Target: HPt domain-containing protein from unclassified Spirochaetota (possibly a single domain of it)

Target sequence: MKIEDYINRKALRERLEGDFNLFKELAQLFISDSPKLVSAVENAIGSKNSEKIGKTAHTIKGAIANFSAEKAYNAALDLEKIGKNSEFDKMERAFQSLQLEIENMREALKLLIEENNL

Starting minibinder: MTEQERKRRAYARTYKPLLLLRLKIIRAVLNNGDAEELLDEFDEMFDAFIEEARANGVDDFEPF

All structures and binding outcomes here are computational estimates, and none has been measured.

## Step 1: R27L and D60E

In the starting binder, R27 on helix 1 formed a salt bridge with target D33, and loop residue D60 grazed target R15. Replacing both was predicted to impair binding, so the start remained the parent. L27 lay against target L29 and D33, and E60 reached target E14, while binder L30 lost target D33 and K36. Giving up the charge pair may have been costly, though neither replacement was tested alone.

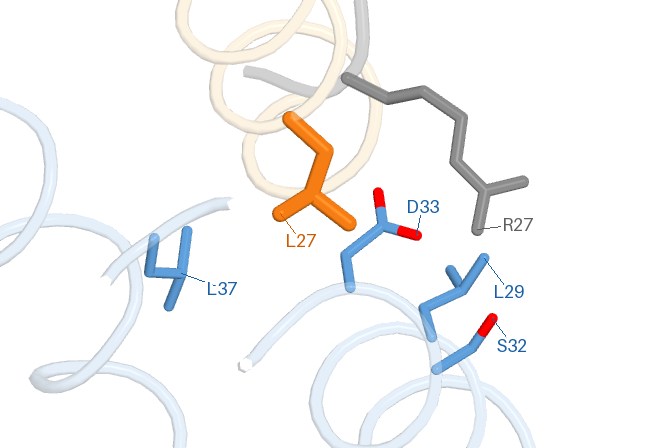
R27L near target L29, S32, D33 and L37, with the old side chain gray, the new one orange and target residues blue. Only one of the repeated predictions is pictured each time, with dashes for its possible hydrogen bonds; the text follows the consensus of the predictions, so the two can differ.

## Step 2: E36L and F61L

E36 on binder helix 2 paired with target K52, and F61 in the loop brushed target R15. With leucine at both positions the predicted effect was neutral, and the parent was kept. L36 only skimmed target K55 and T59, and L61 stayed marginal, suggesting that the lost salt bridge contributed little.

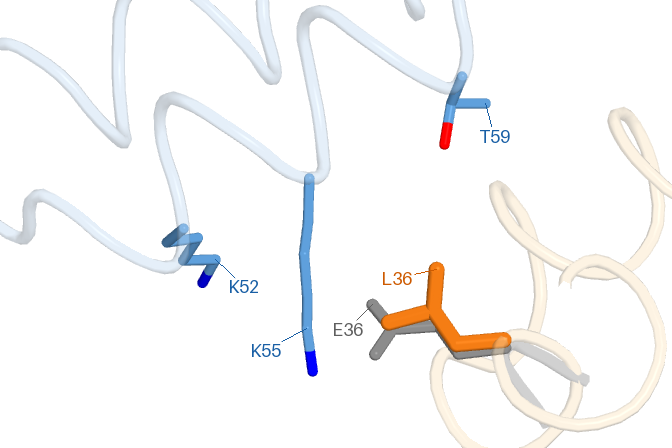
E36L beside target K52, K55 and T59.

## Step 3: R22N and F64N

Binder R22 on helix 1 rested against target G62, and the terminal F64 against target S68, E70 and Y73. The two asparagines were computed to be strongly unfavorable and were dropped. N22 hydrogen-bonded to the backbone of target G62, while N64 kept only a faint contact with target Y73. The smaller side chains may have covered too little surface, but their shares of the loss could not be separated.

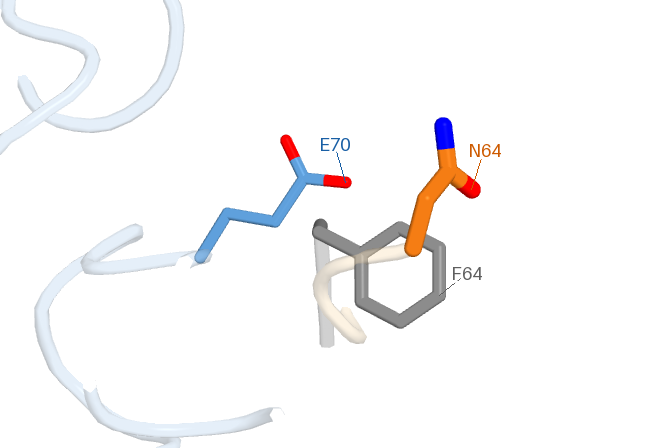
F64N near target E70, with the old binder laid onto the new pose.

## Step 4: Y15F

Binder Y15 on helix 1 both leaned on target R15 and hydrogen-bonded to it. Removing its hydroxyl left predicted binding about the same, and tyrosine stayed. F15 held the contact without the hydrogen bond, so the ring probably supplied most of this position's value.

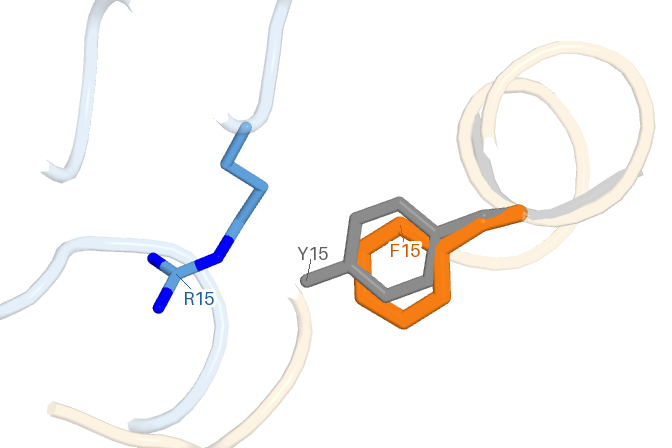
Y15F next to target R15.

## Step 5: I26N and E62I

I26 on binder helix 1 sat among target L37, T59 and A63, while the backbone of loop residue E62 hydrogen-bonded to target R15. By the model, the variant was far less likely to bind than the parent, and it was discarded. N26 retained only target T59, and I62 had no lasting contact. A polar amide plausibly suited this largely nonpolar patch poorly, although the loop replacement may also have hurt.

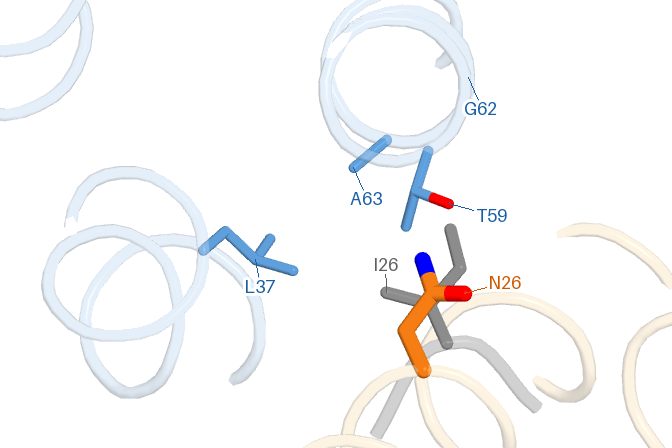
I26N among target L37, T59, G62 and A63.

## Step 6: P63D

P63, near the binder's C terminus, touched target A65 and Y73. Aspartate was computed to be neither favorable nor unfavorable and was not adopted. D63 touched the same residues, implying that this contact did not require the proline ring.

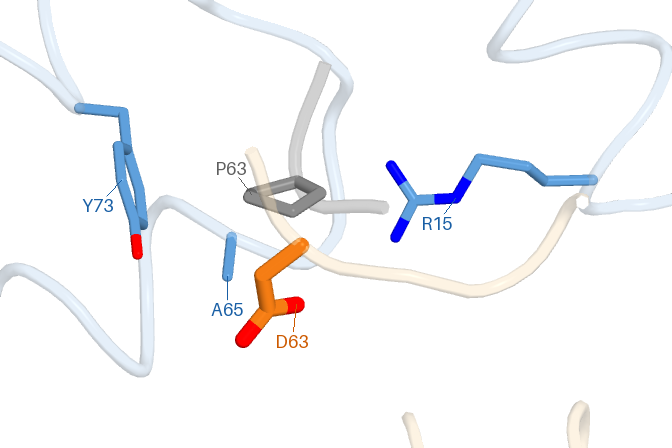
P63D with target R15, A65 and Y73.

## Step 7: E41A and F64H

Binder E41 on helix 2 had no persistent target contact, whereas F64 lay against target S68, E70 and Y73. Together the replacements were predicted to improve binding, and this design became the parent.

Neither A41 nor H64 engaged the target consistently. The backbone hydrogen bond to target R15 moved from binder E62 to F61, and binder R8 lost its salt bridge to target E17. These contacts did not explain the gain. Alanine may have steadied helix 2, or histidine may have let the tail settle differently.

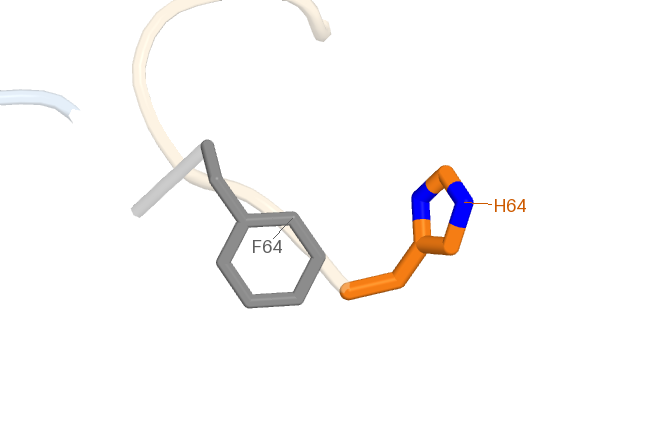
F64H, with the old binder laid onto the new pose and no target residue close enough to draw.

## Step 8: D43E and M45A

On binder helix 2, D43 hydrogen-bonded to target H58, and M45 made no regular contact with the target. The predicted effect of replacing both was strongly negative, so the parent stood. Neither new residue held a target contact, and binder F61 lost its backbone bond to target R15. If methionine helped support the binder's own fold, shortening it could have displaced helix 2, but this step alone could not assign the loss.

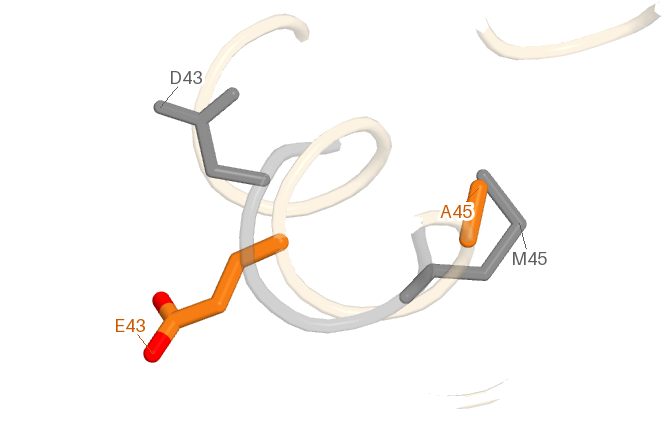
D43E and M45A, with the old binder laid onto the new pose and no target residue in drawing range.

## Step 9: L19R and D43S

Binder L19 on helix 1 nestled against target L26 and N66, and D43 bonded to target H58. This pair of replacements was predicted to impair binding severely and was set aside. R19 kept leucine's partners, reached target L16 and added hydrogen bonds to target N66, while S43 lost the histidine. Placing a charge among leucines may have cost more than the new bonds repaid, and the missing helix 2 contact may have added to that.

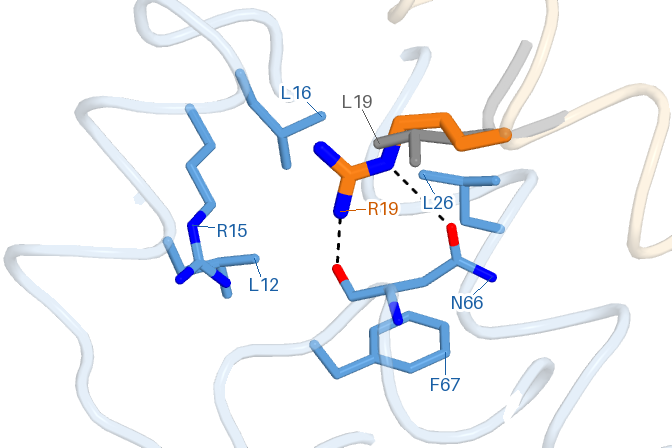
L19R amid target L12, R15, L16, L26, N66 and F67.

## Step 10: L19P and R22F

In the parent, L19 touched target L26 and N66, and R22 hydrogen-bonded to target N66 and the backbone of target G62. The double replacement was computed to be highly unfavorable and was not kept. P19 still met the same residues, while F22 lay on target G62 and A63 without arginine's hydrogen bonds. Either that loss or distortion of helix 1 by proline could account for the result.

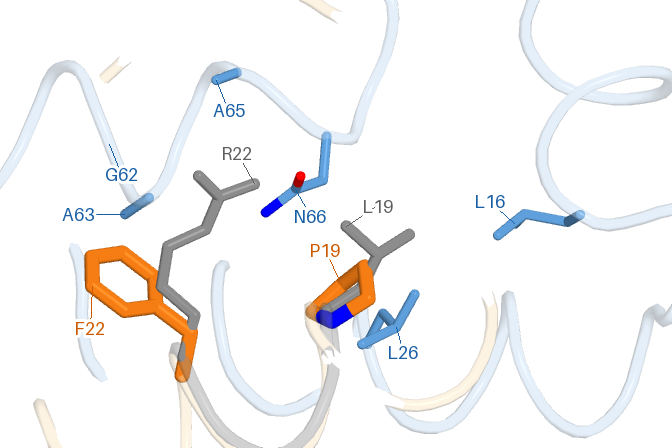
R22F and L19P facing target L16, L26, G62, A63, A65 and N66.

## Step 11: D43E

Binder D43, the hydrogen-bond partner of target H58, was lengthened by one methylene, this time with M45 intact. The design was more likely to bind, by the model, and became the parent. E43 kept the bond and also rested against the histidine, probably thanks to its longer reach. Because this design differed from that of step 8 only at position 45, the earlier loss pointed to M45A.

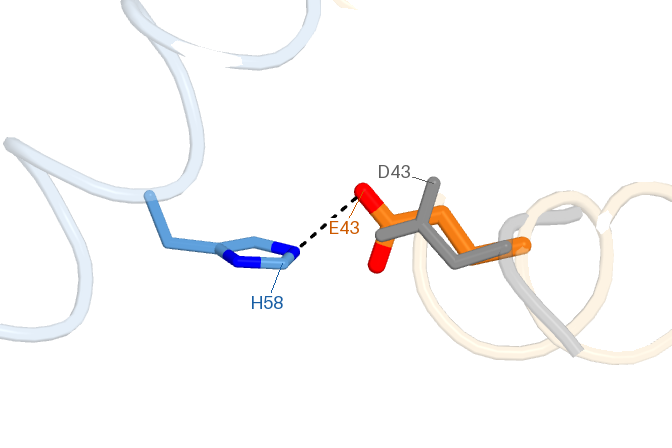
D43E alongside target H58.

## Step 12: A12R

The small A12 on binder helix 1 sat against target E17. Arginine had a negative predicted effect, and alanine was retained. R12 formed a salt bridge with target E17 and hydrogen bonds to the backbone of target E14 and R15. However, binder K16, L23 and P63 lost contact with target L16, N66 and Y73, respectively. The bulkier residue may have gained its local bonds at the expense of the wider fit.

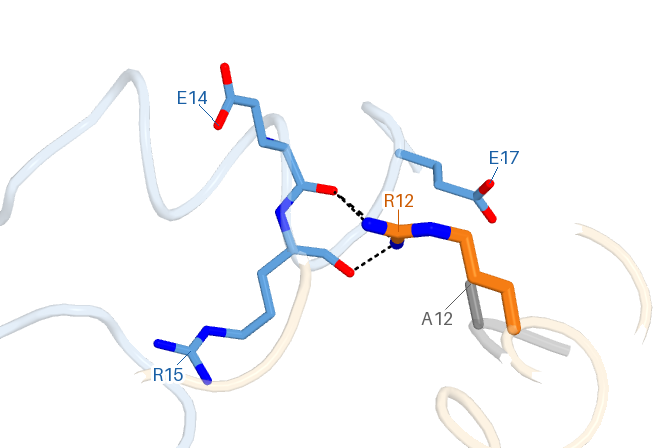
A12R near target E14, R15 and E17.

## Step 13: Y15F

Binder Y15 still lay against target R15 and hydrogen-bonded to it when phenylalanine was tried in the newer parent. The model found the variant about as likely to bind, and the parent was unchanged. F15 preserved the ring contact with no shifts elsewhere, again suggesting that the hydroxyl was dispensable.

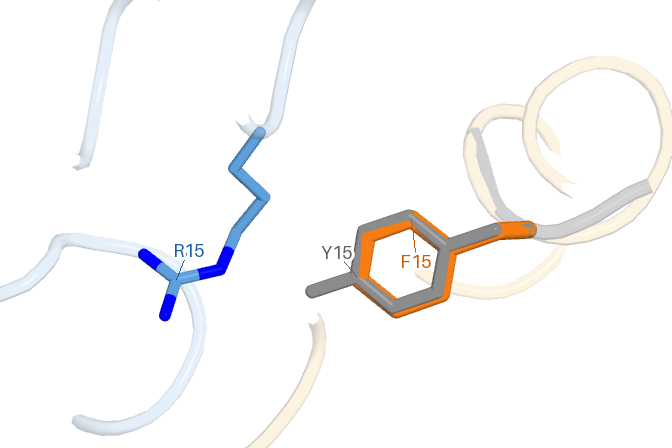
Y15F against target R15.

## Step 14: P17A

P17 lay within binder helix 1 and had no stable contact with the target. Alanine there was computed to be unfavorable, so proline stayed. A17 was likewise out of contact, but binder E43 lost its hydrogen bond to target H58 and K16 no longer rested on target D19, despite new contacts elsewhere. Although alanine usually suits helices better, this proline may have shaped the helix in a way that positioned other residues.

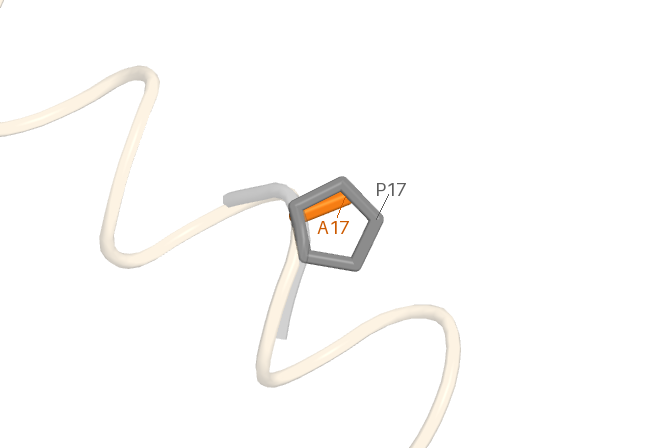
P17A, with no target residue near enough to be shown.

## Step 15: E62S

In the parent's loop, E62 only just reached target A65. Serine was predicted to impair binding and was not carried forward. The backbone of S62 took over the bond to target R15 from binder F61, and binder E43 lost its bond to target H58. A rearranged tail or the missing negative charge may have mattered, but the contacts gave no clear cause.

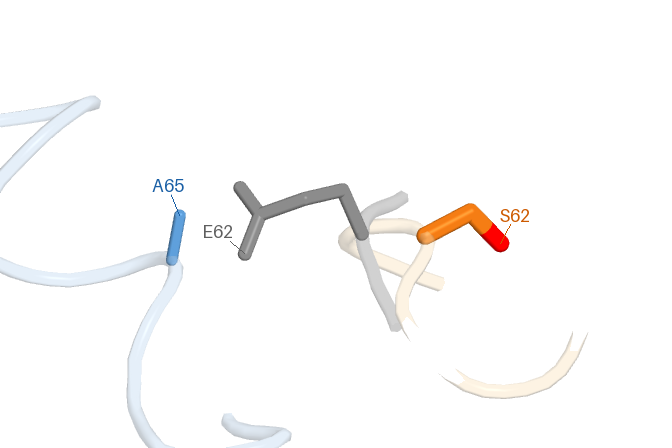
E62S beside target A65.

## Step 16: D60L

Binder loop residue D60 sat close to the like charge of target E14. Leucine made no appreciable difference to predicted binding, and aspartate remained. L60 grazed target R15, and binder F61 gained a contact with target E14. Any repulsion between the acids was probably mild, since removing it brought no clear benefit.

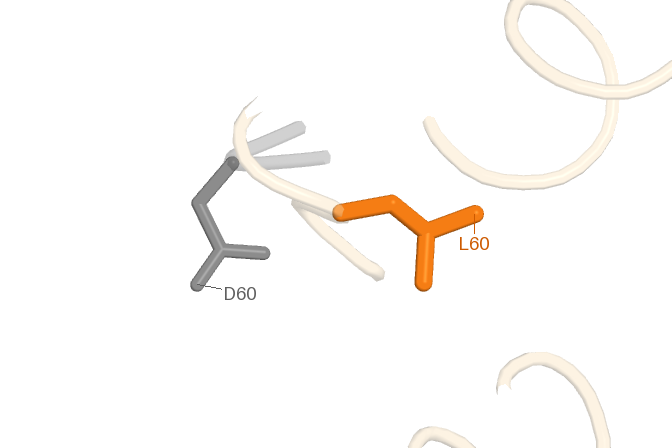
D60L, with no target residue within drawing distance.

## Step 17: M45A and D60G

Binder M45 had no sustained target contact, and D60 still lay near target E14. The predicted effect of these replacements was strongly negative, and the parent was kept. Neither A45 nor G60 engaged the target, binder Y15 lost its hydrogen bond to target R15, and binder K16 no longer rested on target L16 and D19. The result echoed step 8 and fitted a structural role for methionine, though glycine may also have loosened the loop.

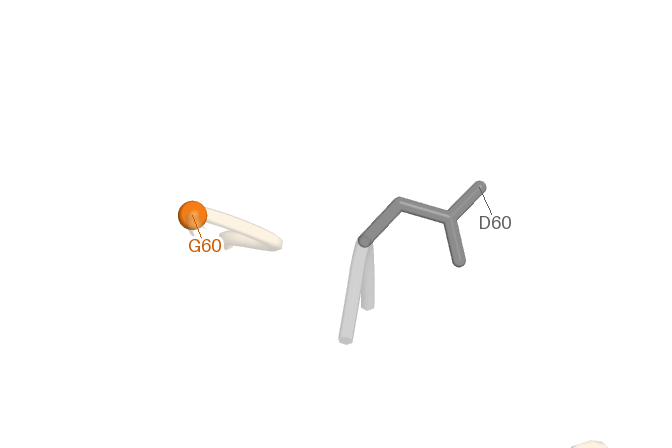
D60G, with the old binder laid onto the new pose and no target residue close enough to show.

## The final design

The best design was the parent from step 11, carrying E41A, D43E and F64H. By the model it was far more likely to bind than the start, and its interface was predicted with confidence.

Final sequence: MTEQERKRRAYARTYKPLLLLRLKIIRAVLNNGDAEELLDAFEEMFDAFIEEARANGVDDFEPH

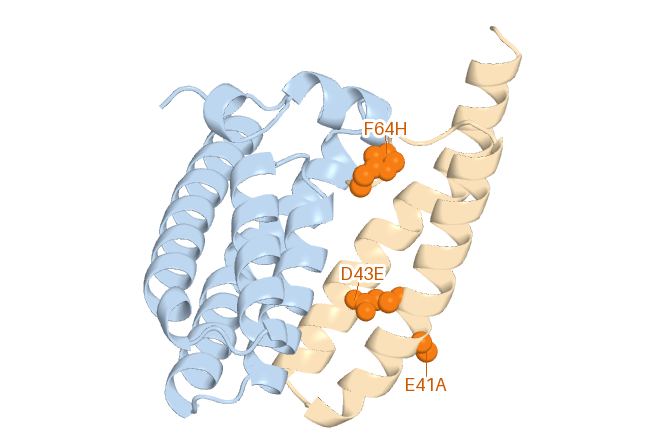
The final complex, with the target pale blue, the binder pale orange and the side chains from E41A, D43E and F64H as orange spheres.

## What the predictions favored

Binder helix 1 carried most of the modelled interface. Its nonpolar L19, L20, L23, I26 and L30 covered a target surface that included L26, L29, L37 and A63. Around them, binder K16 paired with target E17 and D19, R27 paired with target D33, and R22 hydrogen-bonded to target G62 and N66. The predictions favored keeping aliphatic residues at binder positions 19 and 26 and arginines at 22 and 27, although that evidence came entirely from double replacements.

Single replacements gave clearer guidance for the binder: small alanine over arginine at 12, either tyrosine or phenylalanine at 15, and glutamate over aspartate at 43, facing target H58. A41 and H64 were favored as a pair, while leucine at 36, 60 or 61 and aspartate at 63 were tolerated.

The predictions argued against putting charge, polar groups or proline into the binder's nonpolar stripe, and against assuming that extra hydrogen bonds meant a better fit. They also favored retaining binder P17, M45 and E62, which had little or no target contact yet appeared to support the residues that did.